# Fitting a minibinder to rice thioredoxin M3

A surface that mixes nonpolar side chains, exposed backbone and positively charged arginines poses a chemical problem: a binder must displace water from it while compensating the polar groups it covers. Here that surface belongs to chloroplastic thioredoxin M3 from Oryza sativa subsp. japonica, and the binder is a 69-residue minibinder that meets it with two helices.

Target sequence: CAYSPRGAKTITACSWNEYVICSDIPVLIEFWASWCGPCRMVHRIVDEIAQEYAGRIKCYKLDTDDYPQVATSYSIERIPTVLLFKDGEKTHSITGTLPKAVYVRAIEKSISDSEQ

Starting binder: GSEENLTEEEREEKERLRKAFAEHLKEFIKEFAEDMYKYGKSPKVRERIIRVHKEPLKDVLVVANELLN

The predicted pose of the binder on its target:
């Protein structure tokens, strides 16, 4: 679990707590698998978001065939699914291949959230 | 339902979303068509391409209905 997270990088199960739960900034994670053709569109969206929000959120991709236990623990039943975390807690779950604006809406709520 | 008293900000957000869904659907169909063109000569492969795209298309339509209506 020595991989340094920069941008939309693959994350492993053994680094999950360090990179997702203990993160000081919000984390976006795409759950995908190689057999999922439509995941290709979400890959591009997540990469764009990672560039646009560099330093403000962390973006990772998790291959559900390699790490099914993580996917199961968050009840990922269909892919692609994107989860957002803030302060160690899941704040959003977005299933499907959706327009970038849907993911950005959730991100903006997570970043500006606190009192309102 | 009816959204008769949207604020100007809410109306602008819905328009932005409507455009985003329209562009996304164009890209979705383009990806589907490219897969069909490249691989769709085999009946088995063609059926798989259709099956893999069904649920994601349904997701787009459901979410569009929720956010735009």
């Amino acid at each position: 679990c020595a991989y340094s997270p920069r941008g939309a990088k693959t994350i492993t199960a053994c680094s999950w707590n360090e990179y997702v739960i203990c993160s000081d900034i919000p984390v976006l994670i795409e759950f995908w698998a190689s057999w999922c053709g439509p995941c290709r569109m979400v890959h591009r969206i997540v990469d764009e978001i990672a560039q646009e929000y560099a330093g403000r959120i962390k973006c990772y991709k998790l291959d559900t065939d390699d790490y099914p236990q993580v996917a199961t623990s968050y009840s990922i039943e269909r892919i692609p699914t994107v989860l957002l975390f803030k302060d160690g807690e899941k704040t959003h779950s977005i299933t499907g291949t959706l327009p970038k604006a849907v993911y950005v809406r959730a991100i903006e709520k997570s970043i500006s959230d606190s009192e309102q | 339902g009816s959204e008769e008293n949207l604020t100007e900000e809410e109306r602008e957000e819905k328009e932005r979303l409507r455009k985003a869904f329209a562009e996304h659907l164009k890209e979705f169909i383009k990806e589907f068509a490219e897969d069909m063109y490249k691989y769709g000569k085999s009946p088995k492969v063609r059926e798989r391409i259709i099956r893999v795209h069904k649920e994601p298309l349904k997701d787009v339509l459901v979410v569009a209905n929720e956010l735009l209506n």

All structures and binding outcomes here are computed predictions, not measurements. Each mutation is made in the binder and judged against the baseline, the best design so far.

## 1. Position 67

Problem: What does changing leucine 67 to lysine do?

Solution: It is predicted to be harmful. Leu67 only grazes the target's Val102 and Arg105. Lysine might repel that arginine, but the mutant cannot be placed reliably, so the cause is uncertain. Leucine stays.

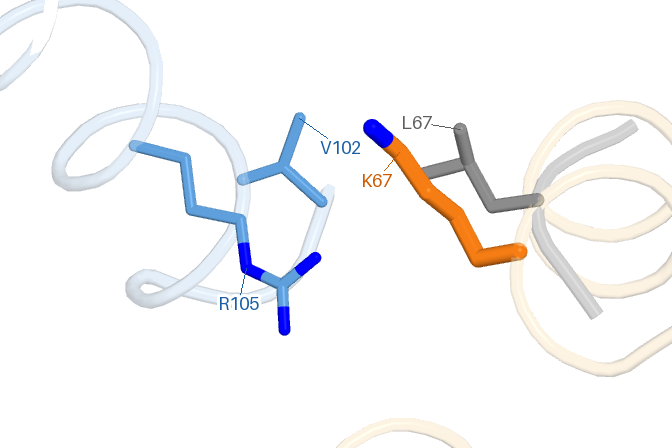
Leucine 67 to lysine near target Val102 and Arg105, with the old side chain gray, the new one orange and target residues blue. These views use one predicted model apiece and draw its polar contacts as dashes; the discussion ignores those that don't recur across predictions.

## 2. Position 21

Problem: How does phenylalanine 21 to leucine fare?

Solution: This mutation is predicted to be harmful and is dropped. Phe21 rests against the target's Pro99 and Val102. The smaller leucine may cover them less well, though no dependable model shows its contacts.

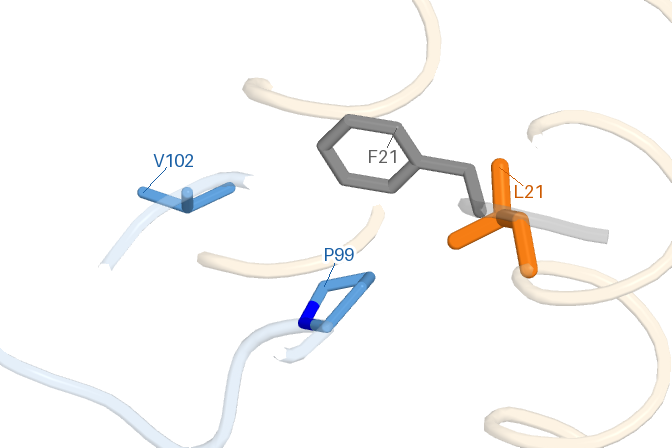
Phenylalanine 21 to leucine, with target Pro99 and Val102.

## 3. Position 59

Problem: What follows from aspartate 59 to tyrosine?

Solution: The predicted effect is harmful. Asp59 forms a salt bridge with the target's Arg78 and touches its Gly96. Neutral tyrosine cannot supply that charge pair, a plausible cause, although the mutant's placement is unresolved. Aspartate stays.

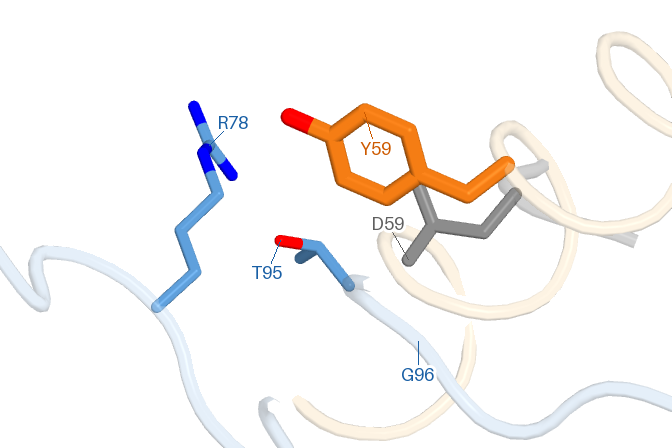
Aspartate 59 to tyrosine, with target Arg78, Thr95 and Gly96.

## 4. Position 56

Problem: What is the effect of proline 56 to asparagine?

Solution: It is predicted to be very helpful. Both residues lie against the target's Pro38, but asparagine adds hydrogen bonds to the backbone of target Ile79 and Thr97, and to the Thr97 side chain. Binder Phe28 also reaches Pro38. The amide probably satisfies polar groups that proline cannot, and removing proline may ease strain in helix 2. This mutant becomes the baseline.

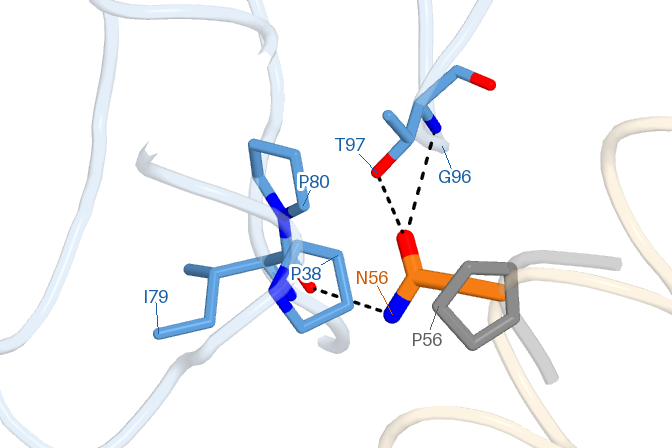
Proline 56 to asparagine, with target Pro38, Ile79, Pro80, Gly96 and Thr97.

## 5. Position 53

Problem: How does histidine 53 to tyrosine compare?

Solution: The prediction is that it is helpful. His53 touches only the target's Pro38, whereas tyrosine covers its Gly37 too, and binder Asp59 gains contact with target Thr95. Glycine has no side chain, which may let the larger ring lie close. Tyr53 joins Asn56 in the baseline.

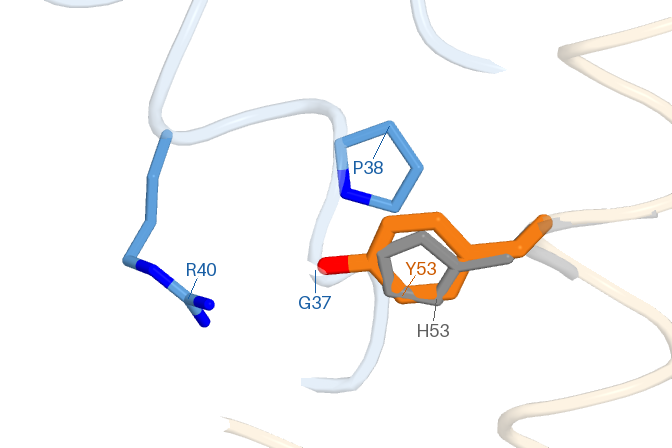
Histidine 53 to tyrosine, with target Gly37, Pro38 and Arg40.

## 6. Position 59

Problem: What happens with aspartate 59 to proline?

Solution: Proline is predicted to be harmful. It keeps the contacts with target Thr95 and Gly96 but loses the salt bridge to target Arg78, which pairs with binder Glu55 instead. Binder Phe28 also leaves target Pro38. The substitute bridge apparently falls short, or proline distorts helix 2. Aspartate is retained.

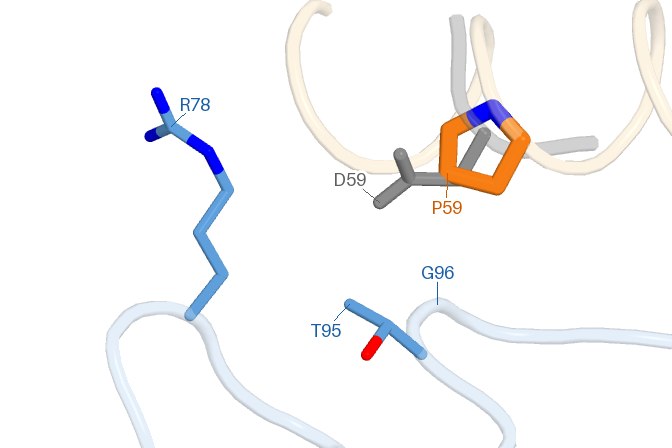
Aspartate 59 to proline, with target Arg78, Thr95 and Gly96.

## 7. Position 56

Problem: What does asparagine 56 to isoleucine do?

Solution: It is predicted to be very harmful. Isoleucine touches the target's Pro38, Pro80, Gly96 and Thr97 but makes none of asparagine's hydrogen bonds. Binder Asp59 and Val60 lose packing, while Ala20 and His24 on the other helix gain contacts. Covering polar backbone without bonding to it is the likely cost. Asparagine stays.

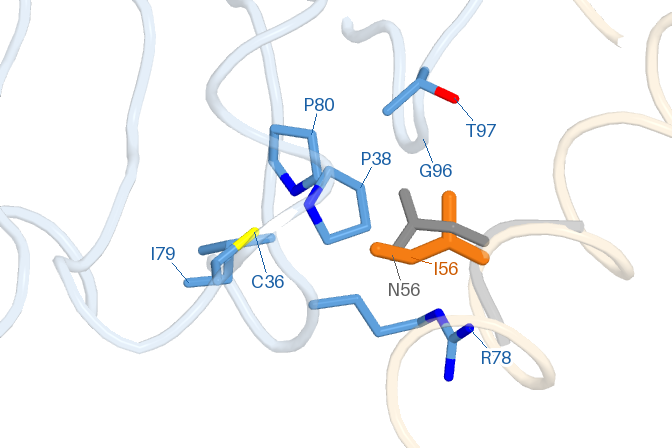
Asparagine 56 to isoleucine, with target residues including Pro38, Ile79, Pro80 and Thr97.

## 8. Position 21

Problem: How does phenylalanine 21 to tryptophan fare?

Solution: A strongly harmful effect is predicted. Phenylalanine sits on the target's Pro99 and Val102, but tryptophan merely brushes Pro99. Binder Asp59 and Val60 also lose target Thr95 and Leu98, respectively. The double ring seems to fit poorly, and the baseline stands.

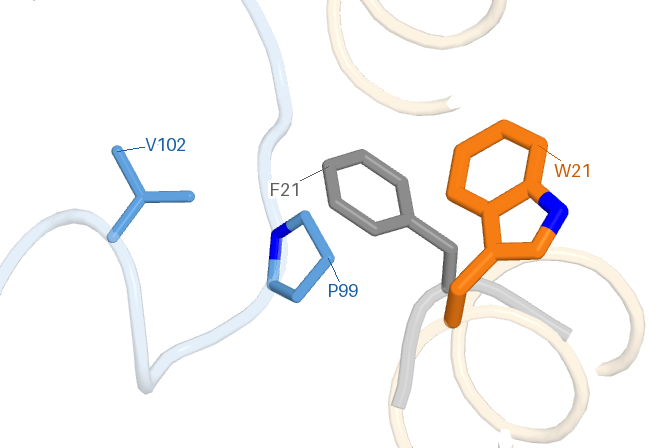
Phenylalanine 21 to tryptophan, with target Pro99 and Val102.

## 9. Position 21

Problem: What comes of phenylalanine 21 to tyrosine?

Solution: This is predicted to be very harmful. The ring keeps target Pro99 but loses Val102, and binder Glu13 loses its salt bridge to target Arg105, although binder Val60 gains target Thr97. The added hydroxyl may be unwelcome on this nonpolar patch. Phenylalanine remains.

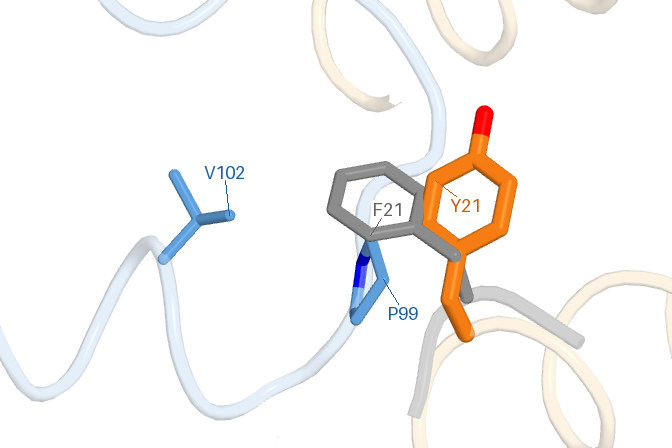
Phenylalanine 21 to tyrosine, with target Pro99 and Val102.

## 10. Position 58

Problem: What is the effect of lysine 58 to glutamate?

Solution: It is predicted to be harmless, leaving things about level. Neither residue makes lasting contact with the target, which probably explains why helix 2 tolerates this charge reversal. The baseline keeps lysine.

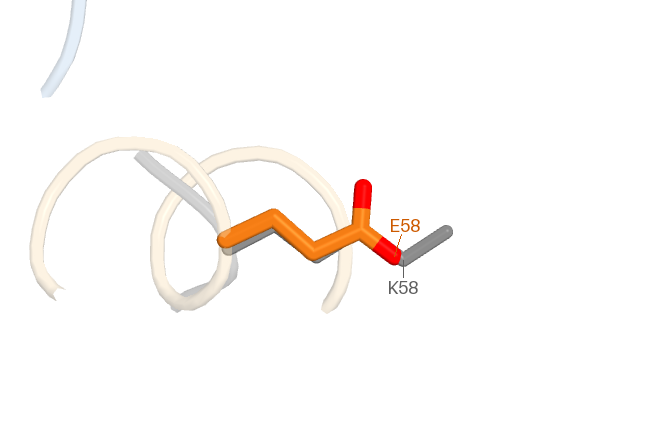
Lysine 58 to glutamate, with no target residue near enough to draw.

## 11. Position 17

Problem: What follows from leucine 17 to lysine?

Solution: Lysine is predicted to be severely harmful. Leu17 only skims the target's Ala101 and Arg105, but lysine puts a positive charge beside that arginine. Binder Glu13 loses its bridge to Arg105, and binder Phe28 and Asp59 lose some packing. Repulsion plausibly unsettles the wider interface. Leucine stays.

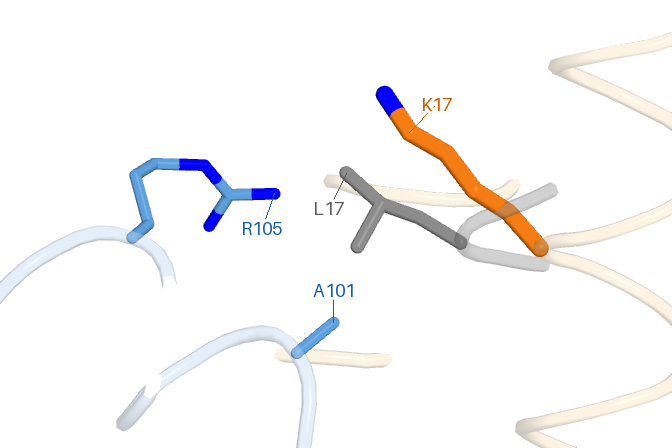
Leucine 17 to lysine, with target Ala101 and Arg105.

## 12. Position 24

Problem: How does histidine 24 to methionine compare?

Solution: It is predicted to be very harmful. Methionine still touches the target's Thr97, Leu98 and Pro99, but loses target Met41 and the hydrogen bond to the Thr97 backbone. Binder Val60 also loses Leu98. Histidine stays, and its advantage may be that one ring both packs and bonds.

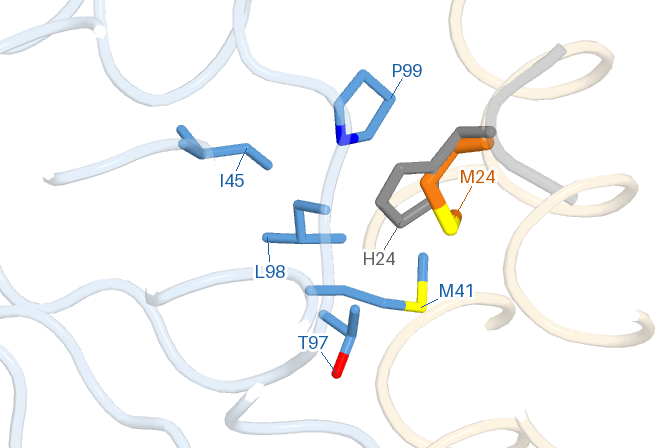
Histidine 24 to methionine, with target Met41, Ile45, Thr97, Leu98 and Pro99.

## 13. Position 27

Problem: What happens with glutamate 27 to tyrosine?

Solution: The predicted result is strongly harmful. Tyrosine preserves contact with the target's Met41 but not the salt bridge to its Arg44, and binder Phe28 slips off target Pro38. Lost negative charge, added bulk or both could be responsible. Glutamate is retained.

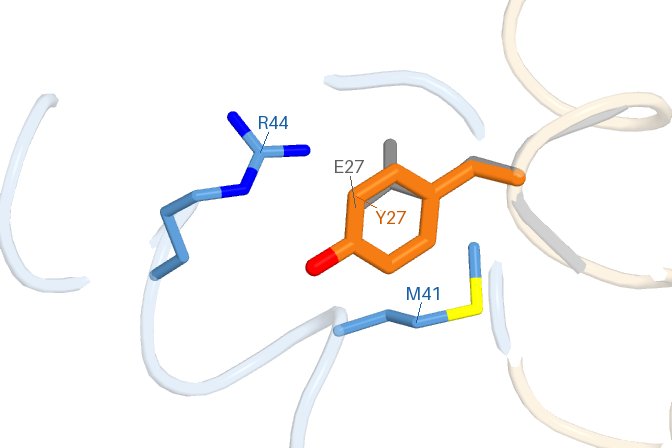
Glutamate 27 to tyrosine, with target Met41 and Arg44.

## 14. Position 20

Problem: What does alanine 20 to arginine do?

Solution: Arginine is predicted to be very harmful. Ala20 lightly touches the target's Pro99, whereas arginine finds no stable partner, and the bridge from binder Glu13 to target Arg105 disappears. A long, positive side chain may sit badly near target Lys100, though the contacts do not establish this. Alanine stays.

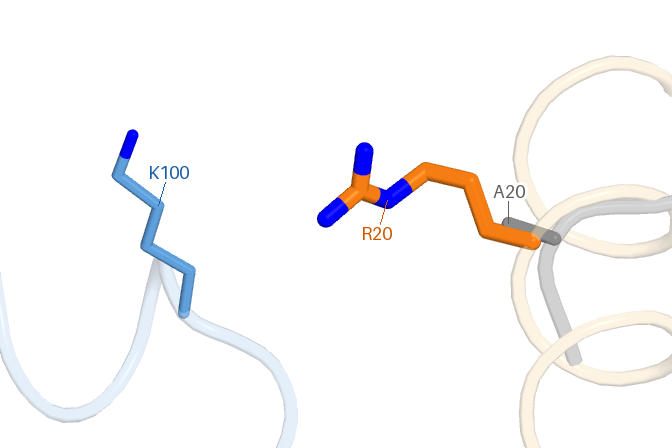
Alanine 20 to arginine, with the old binder laid onto the new pose and target Lys100 drawn.

## 15. Position 21

Problem: How does phenylalanine 21 to leucine fare in the baseline carrying Tyr53 and Asn56?

Solution: Here it is predicted to be harmless, with little net change. Leucine loses target Val102 and scarcely reaches Pro99, and binder Asp59 and Val60 lose packing. However, binder Leu67 now meets Pro99, and binder Asn56 settles against target Thr97. This baseline may absorb a mutation that the starting design cannot. Phenylalanine is kept.

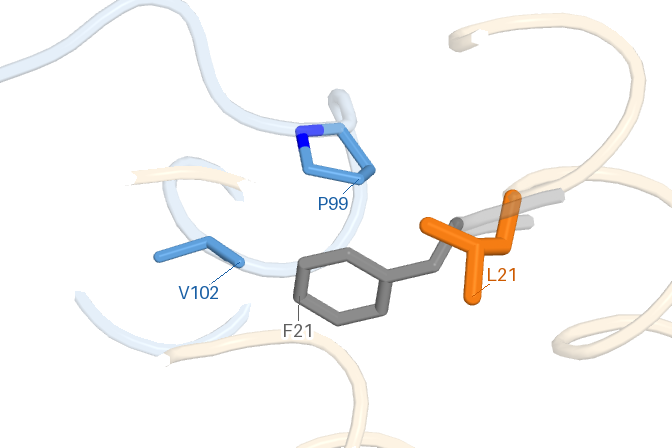
Phenylalanine 21 to leucine, with target Pro99 and Val102.

## 16. Position 27

Problem: What comes of glutamate 27 to aspartate?

Solution: The swap is predicted to be harmless, roughly a tie. The shorter aspartate loses the bridge to target Arg44 and hardly reaches target Met41, which binder His24 also loses. The bridge itself thus seems dispensable, with negative charge or modest size mattering more. Glutamate remains.

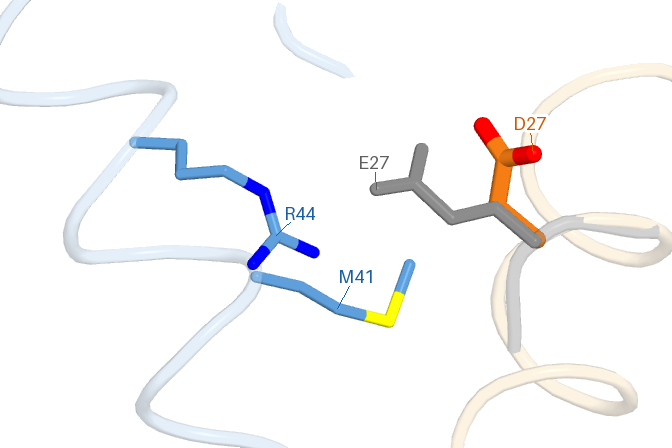
Glutamate 27 to aspartate, with target Met41 and Arg44.

## 17. Position 34

Problem: What is the effect of glutamate 34 to lysine?

Solution: It is predicted to be harmful. Neither side chain on helix 1 consistently touches the target, so contacts do not explain the result. Longer-range repulsion from the target's arginines is one possibility. The baseline stands.

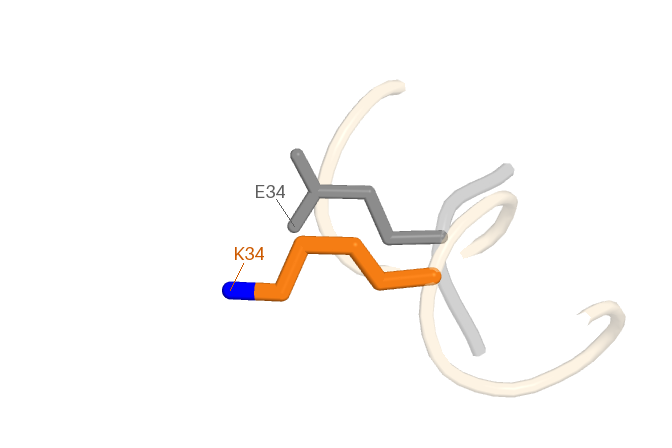
Glutamate 34 to lysine, with no target residue near enough to draw.

## 18. Position 60

Problem: What follows from valine 60 to methionine?

Solution: Methionine is predicted to be helpful. Both residues contact the target's Leu98, but binder Ala20 now rests on target Pro99, and binder His24 adds hydrogen bonds to target Thr97 and the Leu98 backbone. Binder Asn56 gives up its bond to the Thr97 side chain. The longer, flexible methionine may let the helices seat better. Met60 enters the baseline.

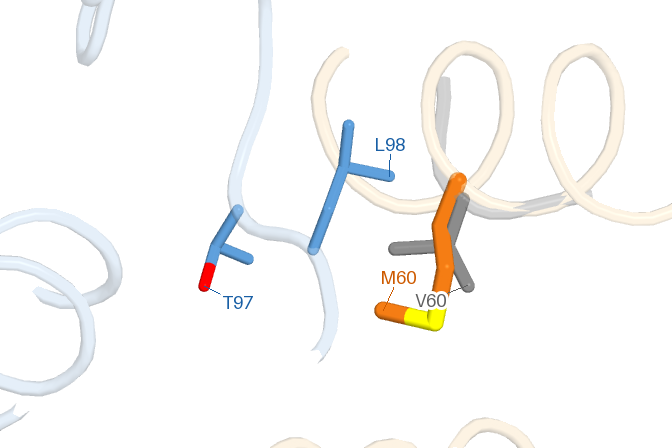
Valine 60 to methionine, with target Thr97 and Leu98.

## 19. Position 56

Problem: How does asparagine 56 to tyrosine compare?

Solution: It is predicted to be very harmful. Tyrosine adds packing against the target's Cys36, Ile79 and Pro80 and still bonds to the Ile79 backbone, but loses the bond to the Thr97 backbone. Binder Val52, Tyr53 and Glu55 lose target Trp35, Gly37 and Arg78, respectively, suggesting that the ring displaces helix 2. Asparagine stays.

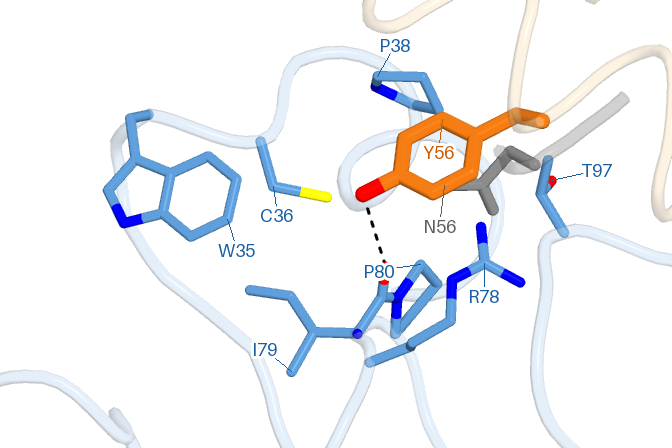
Asparagine 56 to tyrosine, with target residues including Cys36, Pro38, Ile79, Pro80 and Thr97.

## What this target wants

The best design combines proline 56 to asparagine, histidine 53 to tyrosine and valine 60 to methionine. It is predicted to bind far better than the start, and its interface is modelled with confidence.

Final binder: GSEENLTEEEREEKERLRKAFAEHLKEFIKEFAEDMYKYGKSPKVRERIIRVYKENLKDMLVVANELLN

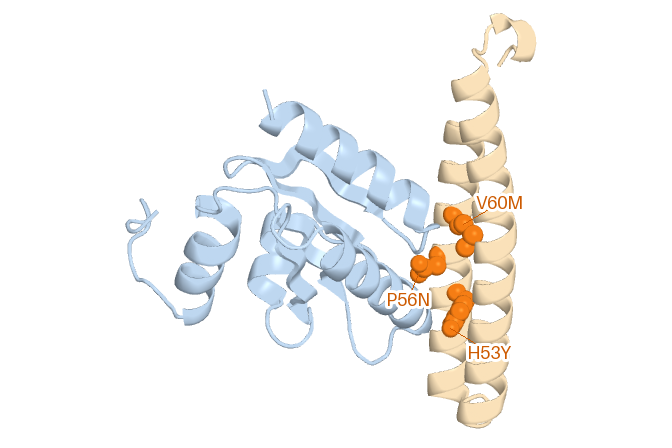
The final complex, with the target pale blue, the binder pale orange and side chains that differ from the start as orange spheres.

At the center, the predictions favor compact hydrogen-bonding side chains: binder Asn56 for the backbone of target Ile79 and Thr97, and binder His24 for that of Thr97 and Leu98. Around them they favor well-fitted packing, with binder Tyr53 over target Gly37 and Pro38, binder Met60 on target Leu98, and binder Phe21 on target Pro99 and Val102. Leucine at 21 is tolerated in only one of the backgrounds tried.

At the rim they favor acidic residues. Binder Asp59 pairs with target Arg78, and either acid serves at binder position 27. Binder Glu13, Glu31 and Asp35 also bridge to target arginines, though no mutant tests them directly.

The predictions argue against nonpolar replacements at binder positions 24 and 56, tyrosine at 27 or 56, rings larger than phenylalanine at 21, and losing the acid at 59. They also disfavor positive charge at 17, 20, 34 and 67, even though the original residues there have little or no contact with the target.